The target is a rhodanese-like domain-containing protein from Roseobacteraceae.

Target sequence: MLEFLEIFVGDGQGLLVDARMPDVYAAATLPGAVNLPAQTLRADNPYRDDLLTALGVRNGDHAGAFDLMFFGAGADDQDAPNALRSLLETGYPATKLKYYRGGMDNWRALGLTVAGKL

Starting minibinder sequence: DLEEFFRSIIDYLLSEAKRLSRENPDAGDDFQDFAYFIRRFDKAFKGAANFFSDDGNPEGWEFFFESFFKILFRAIKRFHRELYDELLRFLRRQ

Co-folded model of the target and the binder:
Amino acid sequence: MLEFLEIFVGDGQGLLVDARMPDVYAAATLPGAVNLPAQTLRADNPYRDDLLTALGVRNGDHAGAFDLMFFGAGADDQDAPNALRSLLETGYPATKLKYYRGGMDNWRALGLTVAGKL
Amino acid sequence: DLEEFFRSIIDYLLSEAKRLSRENPDAGDDFQDFAYFIRRFDKAFKGAANFFSDDGNPEGWEFFFESFFKILFRAIKRFHRELYDELLRFLRRQ
């Protein structure tokens, strides 16, 4: 897992994405993670398509879009599953979406370093 | 203030894309496509600011703002390495 995450982020192949709210992300997250709160990916966000364009989606074409690995607080958390569901609804290819189910809970349980203010 | 800094980066990138498009006719379409990408990213940034403003959560906006910079830099590095080098030079002049 660690080696995969380091390669995933370090090679610019994709984004490691914290789907939680920004304050929780800022307090502690996985090293190298960016934040895309699941709420911003919902269909009722009028700026969702602009977010998709920022991720490399062009007029429905996902060929250049980032590979994304989502995580949340842990296996029972719904933020990452909700974000993934929202992206699939937009036509984001499942082959570009990955899920780290263990999330922050598993990361901390392994004794790994977190990034953030705490 | 963070918005002013973000604005200066966006304006710089659009100006450089236009200049590089003129100086490199064979690759000019790629730089125009990048300028379009940057304008859409700017709209996403403004949309995120409105989202957190409606919630009355200015601290949430500041935390989310850093992620937009990370995503922007990753996109520039992936899609237009030449503009990434120019951006780094711009930031060092600050």

All structures and binding changes here are computed predictions, not laboratory measurements.

## Mutant 1

Does A44H+R74Y+R78L weaken the starting binder? Yes, predicted binding is far weaker. The binder's Ala44 rests against the target's Asp50 and Leu51, while its Arg74 and Arg78 hydrogen-bond to the target backbone at Gly14 and Gly64. The mutant has no reliable docking arrangement, perhaps because histidine crowds the site or the arginines' bonds are missed.

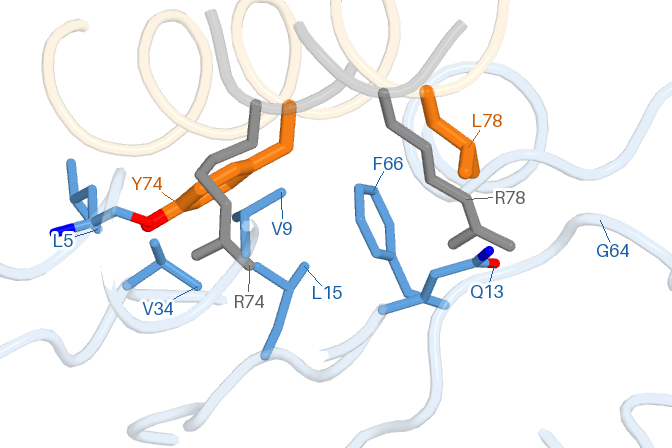
R74Y and R78L near the target's Leu15, Gly64 and Phe66, with old side chains gray, new ones orange and target residues blue. These views use one predicted model apiece and draw its polar contacts as dashes; only those that persist from model to model count as bonds in the text.

## Mutant 2

Does G47Y+I71W+R74W bind more tightly than the incumbent, still the starting design? No, modelled binding is much weaker, and its placement is uncertain. The binder's Gly47 only grazes the target, but its Ile71 nestles against the target's Val34 and Leu36. Tryptophans at 71 and 74, on neighbouring turns of helix 3, may be too bulky.

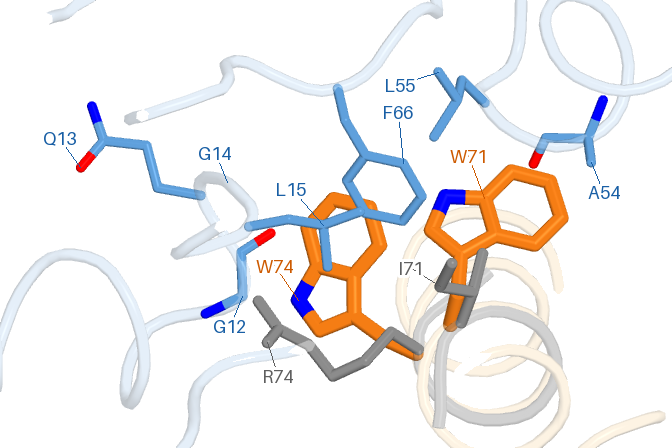
R74W and I71W, laid onto the earlier pose, near the target's Gly14, Leu15 and Phe66.

## Mutant 3

How would F63M+R74L+R78L change engagement with the target? It sharply weakens predicted engagement, leaving no dependable pose. The binder gives up the ring that meets the target's Pro22, Asp23 and Ala26, plus both arginines beside the target's Phe66. Leucine side chains cannot hydrogen-bond, so this patch may need more than hydrophobic contact.

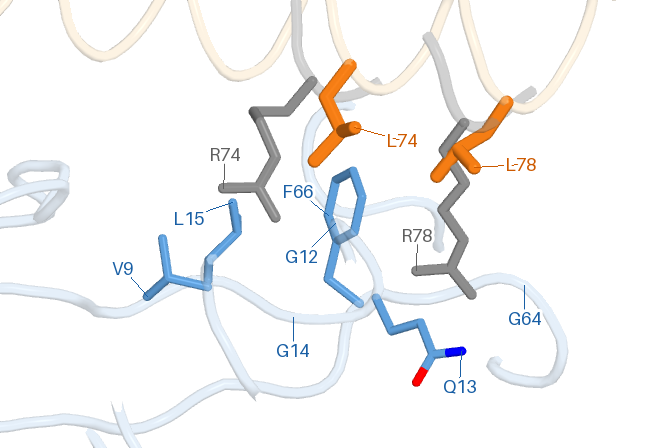
R74L and R78L near the target's Gly14, Gly64 and Phe66.

## Mutant 4

Is the effect of R40D+K77L on affinity positive, negative or null? Positive, by prediction, and this mutant becomes the incumbent. In helix 2, Arg40's salt bridge to the target's Asp50 disappears, and Asp40 merely brushes the target's Thr53. Position 77 makes no lasting contact either way. The binder's Phe51 gains the target's Asn45 and Tyr47 as its Phe37 loses Thr53 and Ala54, but these contacts do not clearly explain the gain.

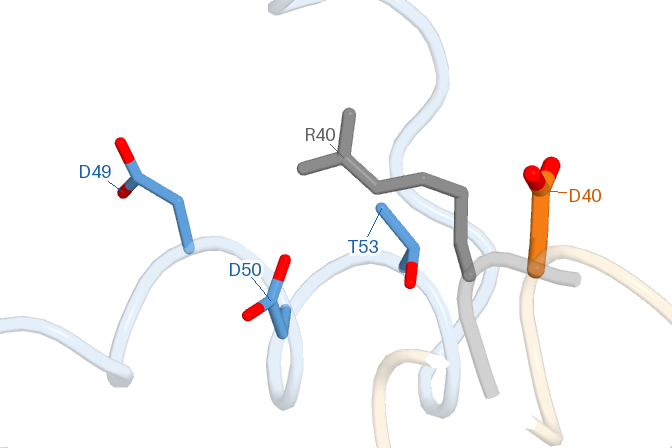
R40D beside the target's Asp49, Asp50 and Thr53.

## Mutant 5

Is the binder improved by F52A+F63Y+S67L? It appears so in the prediction, and all three swaps are kept. Ala52 gives up contact with the target's Pro22. Tyr63 leaves the Pro22 patch and hydrogen-bonds to the target's Asn35 backbone, formerly Ser67's partner, while Leu67 settles against the target's Val34 and Leu36.

The binder shifts, and its Asp40 now forms a salt bridge with the target's Arg58. Adding hydrophobic contact while keeping a bond to Asn35 plausibly helps.

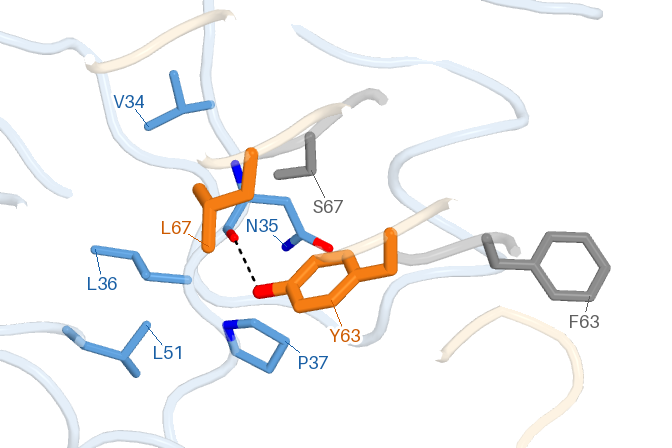
F63Y and S67L, with the old binder laid onto the new pose, near the target's Val34, Asn35 and Leu36.

## Mutant 6

How does F51W+E66K+K70T compare with the incumbent? It probably underperforms badly, with no trustworthy predicted pose. The binder's Phe51 lies against the target's Pro46 and Tyr47, and its Lys70 hydrogen-bonds to the target's Tyr25, which Glu66 scarcely reaches. Tryptophan may overfill the first site, and threonine is probably too short for the second.

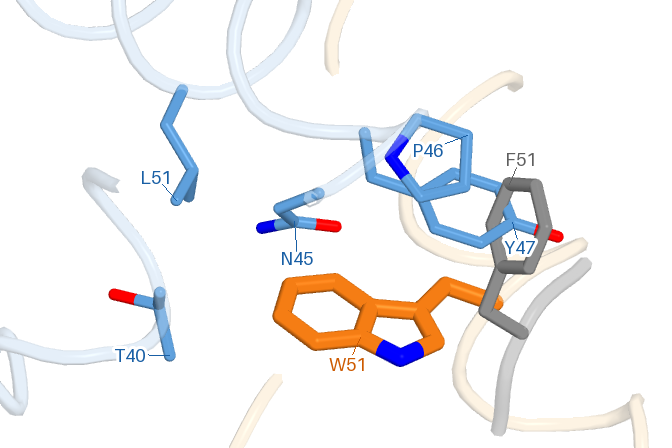
F51W near the target's Pro46 and Tyr47.

## Mutant 7

Does F68I+I71W+R78F make a weaker binder? Yes, far weaker in the model, which cannot place it reliably. In the incumbent, Phe68 covers the target's Leu51 and Ala54, Ile71 meets Leu15 and Ala54, and Arg78 bonds to the Gly64 backbone. Reshaping this hydrophobic cluster may spoil its fit, and phenylalanine cannot replace the arginine's hydrogen bond.

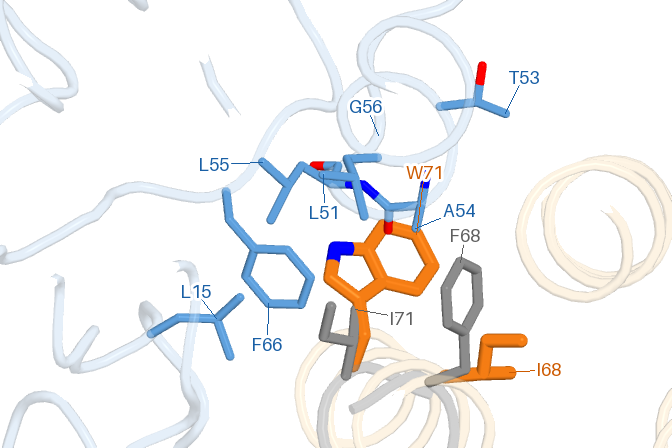
I71W and F68I, laid onto the earlier pose, near the target's Leu15, Leu51 and Ala54.

## Mutant 8

Does Y36E+F37Q+F51Y bind more tightly than the incumbent? No, predicted binding is essentially unchanged, so the incumbent stays. Tyr51 keeps phenylalanine's contacts with the target's Pro46 and Tyr47, suggesting room for a hydroxyl. Binder position 36 still skims the target's Arg58, position 37 trades Gly56 for Arg58, and Ile71 loses touch with the target's Leu15.

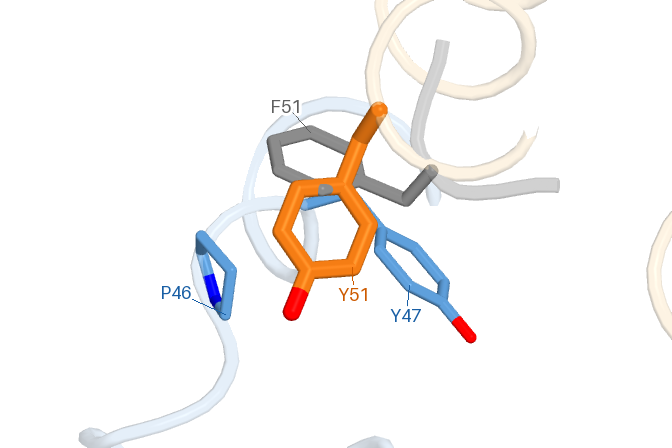
F51Y beside the target's Pro46 and Tyr47.

## Mutant 9

How would Y36D+F64M+R74Q change engagement? It strengthens modelled engagement, giving a new incumbent. Arg74 hydrogen-bonds to the target's Val9 backbone; Gln74 bonds to both Val9 and Gly14 while staying against Leu15 and Phe66. Its amide can donate and accept hydrogen bonds, which may suit this exposed backbone. Met64 preserves contact with the target's Tyr47, and Asp36 stays on the fringe of Arg58. No swap can be credited alone.

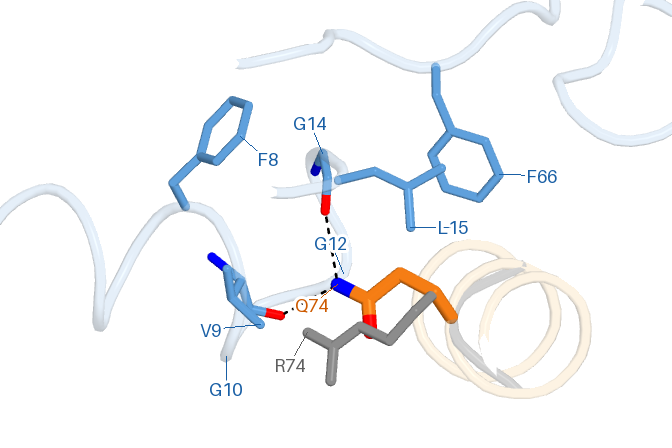
R74Q among the target's Val9, Gly14, Leu15 and Phe66.

## Mutant 10

Is the effect of D40L+F41V+F68R on affinity positive, negative or null? Strongly negative, as computed. Leu40 touches the target's Asp50 and Thr53 but forfeits the salt bridge to Arg58, and Val41 still meets Ala54. Arg68 abandons the target's Leu51 and Ala54, a nonpolar surface that probably disfavors charge. The binder shifts, and a new salt bridge from its Lys43 to the target's Asp50 evidently cannot compensate.

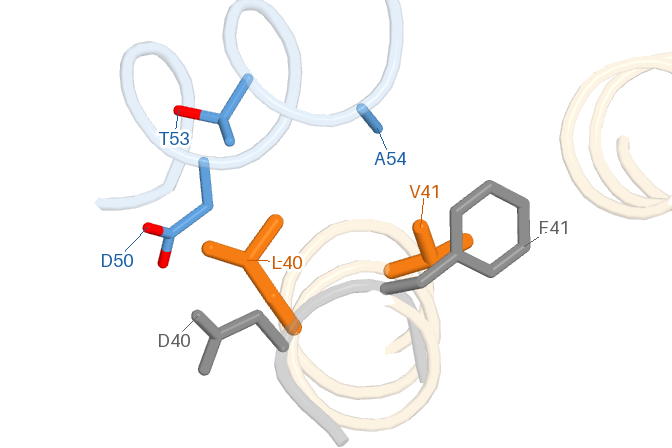
D40L and F41V, with the old binder laid onto the new pose, near the target's Asp50, Thr53 and Ala54.

## Mutant 11

Is the binder improved by A44H+Y63W? It appears not; predicted binding worsens greatly and the docking is unresolved. The binder's Ala44 sits against the target's Asp50 and Thr53, where histidine may not fit. Tryptophan at 63 lacks the hydroxyl that presumably makes tyrosine's bond to the target's Asn35.

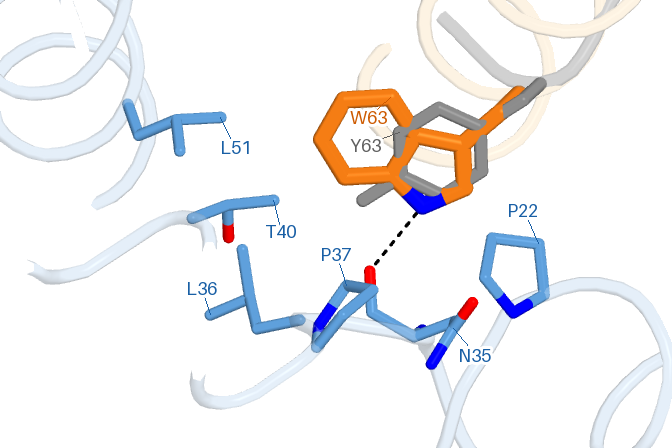
Y63W near the target's Pro22, Asn35 and Pro37.

## Mutant 12

How does D40Q+F51W+Q74N compare with the incumbent? It probably binds far less well, and no convincing pose emerges. Gln40 lacks the charge that pairs with the target's Arg58, and Trp51 again enlarges the ring beside Pro46 and Tyr47. Asn74 keeps an amide but is one carbon shorter, perhaps too short to reach the target's Val9 and Gly14.

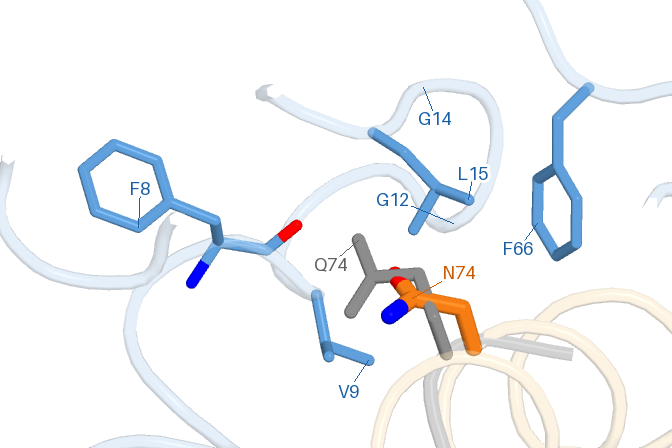
Q74N near the target's Val9, Gly14 and Phe66.

## Mutant 13

Does A44R+M64G+L67F weaken the binder? Yes, expected binding falls steeply, and the arrangement is in doubt. Arginine, like histidine, may be too large for Ala44's spot against the target's Asp50 and Thr53. Gly64 removes the side chain touching the target's Tyr47 and may loosen helix 3, while Phe67 could crowd the target's Val34 and Leu36.

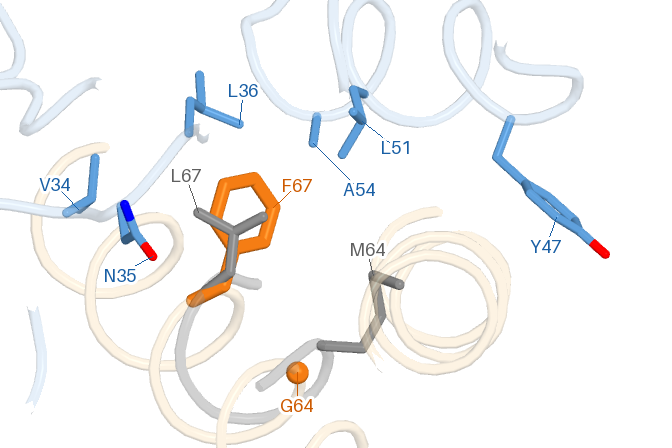
L67F and M64G near the target's Val34, Leu36 and Tyr47.

## Mutant 14

Does Y12F+G47R+G60L bind more tightly than the incumbent? Yes, it is predicted to, and it takes over. The binder's Gly47 hardly reaches the target's Asp50, whereas Arg47 lies against it and forms a salt bridge, though the binder's Ala48 loses its contacts with Tyr47 and Asp50. Position 12 stays clear of the target, and Leu60 just grazes its Tyr47. The charge pair is a likely contributor, but replacing glycines may also steady the helices.

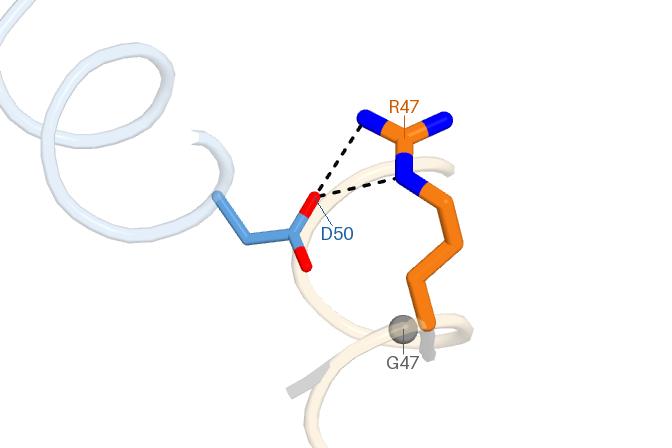
G47R beside the target's Asp50.

## Mutant 15

How would I71G+Q74D+A75E change engagement? It greatly weakens computed engagement, with no credible pose. Gly71 strips away the side chain meeting the target's Leu15 and Ala54. Asp74 cannot donate side-chain hydrogen bonds to the target's Val9 and Gly14, and Glu75 puts a charge where alanine touches Phe66. Each could plausibly hurt.

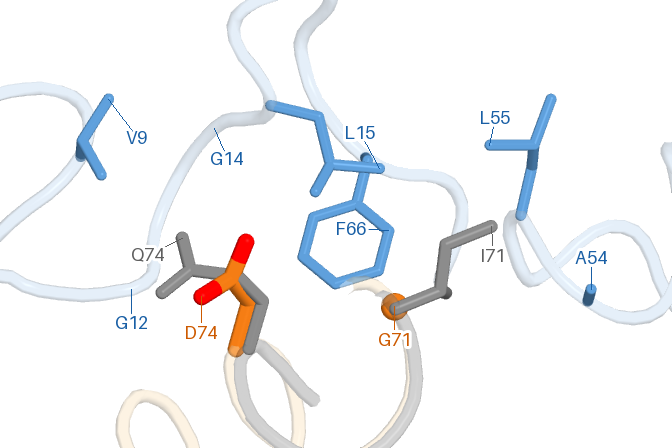
Q74D and I71G, laid onto the earlier pose, near the target's Val9, Gly14, Leu15 and Ala54.

## Mutant 16

Is the effect of S15P+E59A+I76V on affinity positive, negative or null? Essentially null in the prediction, so the swaps are not kept. None of these binder positions holds a steady target contact before or after, which may explain why even a proline in helix 1 matters little. The binder's Phe37 picks up contact with the target's Gly56.

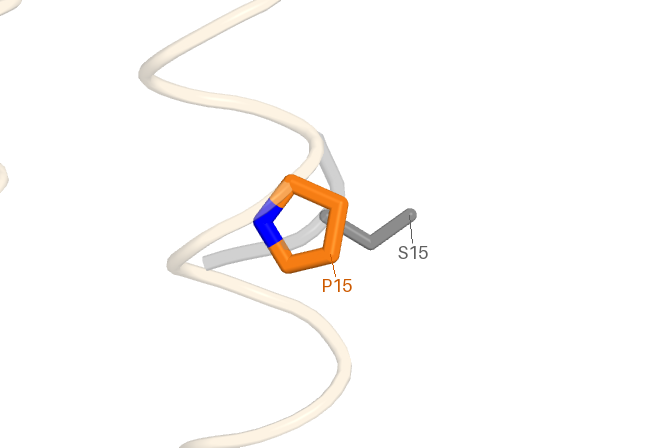
S15P, with no target residue close enough to be drawn.

## What the predictions favor

The best design is mutant 14, which carries the swaps of mutants 4, 5 and 9 along with its own. It is predicted to bind far better than the starting design, with a confidently modelled interface.

Final sequence: DLEEFFRSIIDFLLSEAKRLSRENPDAGDDFQDFADFIRDFDKAFKRAANFASDDGNPELWEYMFELFFKILFQAILRFHRELYDELLRFLRRQ

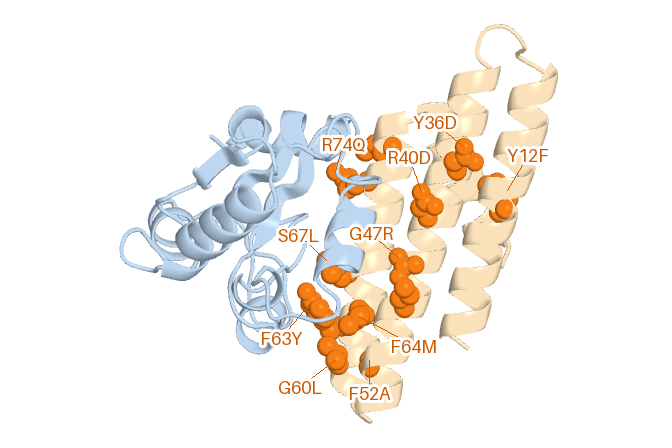
The final complex, with the target pale blue, the binder pale orange and side chains that differ from the start as orange spheres.

The predictions favor a hydrophobic centre of well-fitted side chains. The binder's Phe41, Leu67, Phe68 and Ile71 cover the target's Leu15, Val34, Leu36, Leu51 and Ala54. Small alanines suit binder positions 44 and 75, while Met64 and phenylalanine or tyrosine at 51 meet the target's Tyr47.

Around this centre, they favor hydrogen-bond donors with enough reach: the binder's Tyr63 to the target's Asn35, Lys70 to Tyr25, Gln74 to Val9 and Gly14, and Arg78 to Gly64. Opposite charges complete the interface, pairing the binder's Asp40, Arg47 and Arg81 with the target's Arg58, Asp50 and Asp11, respectively.

They disfavor mutants with larger residues at binder position 44, tryptophan at 51, 63 or 71, glycine at 64 or 71, charge at 68 or 75, neutral replacements for Asp40, hydrophobic residues at 74 or 78, or shortened side chains in place of Gln74. Since every mutant combines swaps, these preferences remain inferences about the individual positions.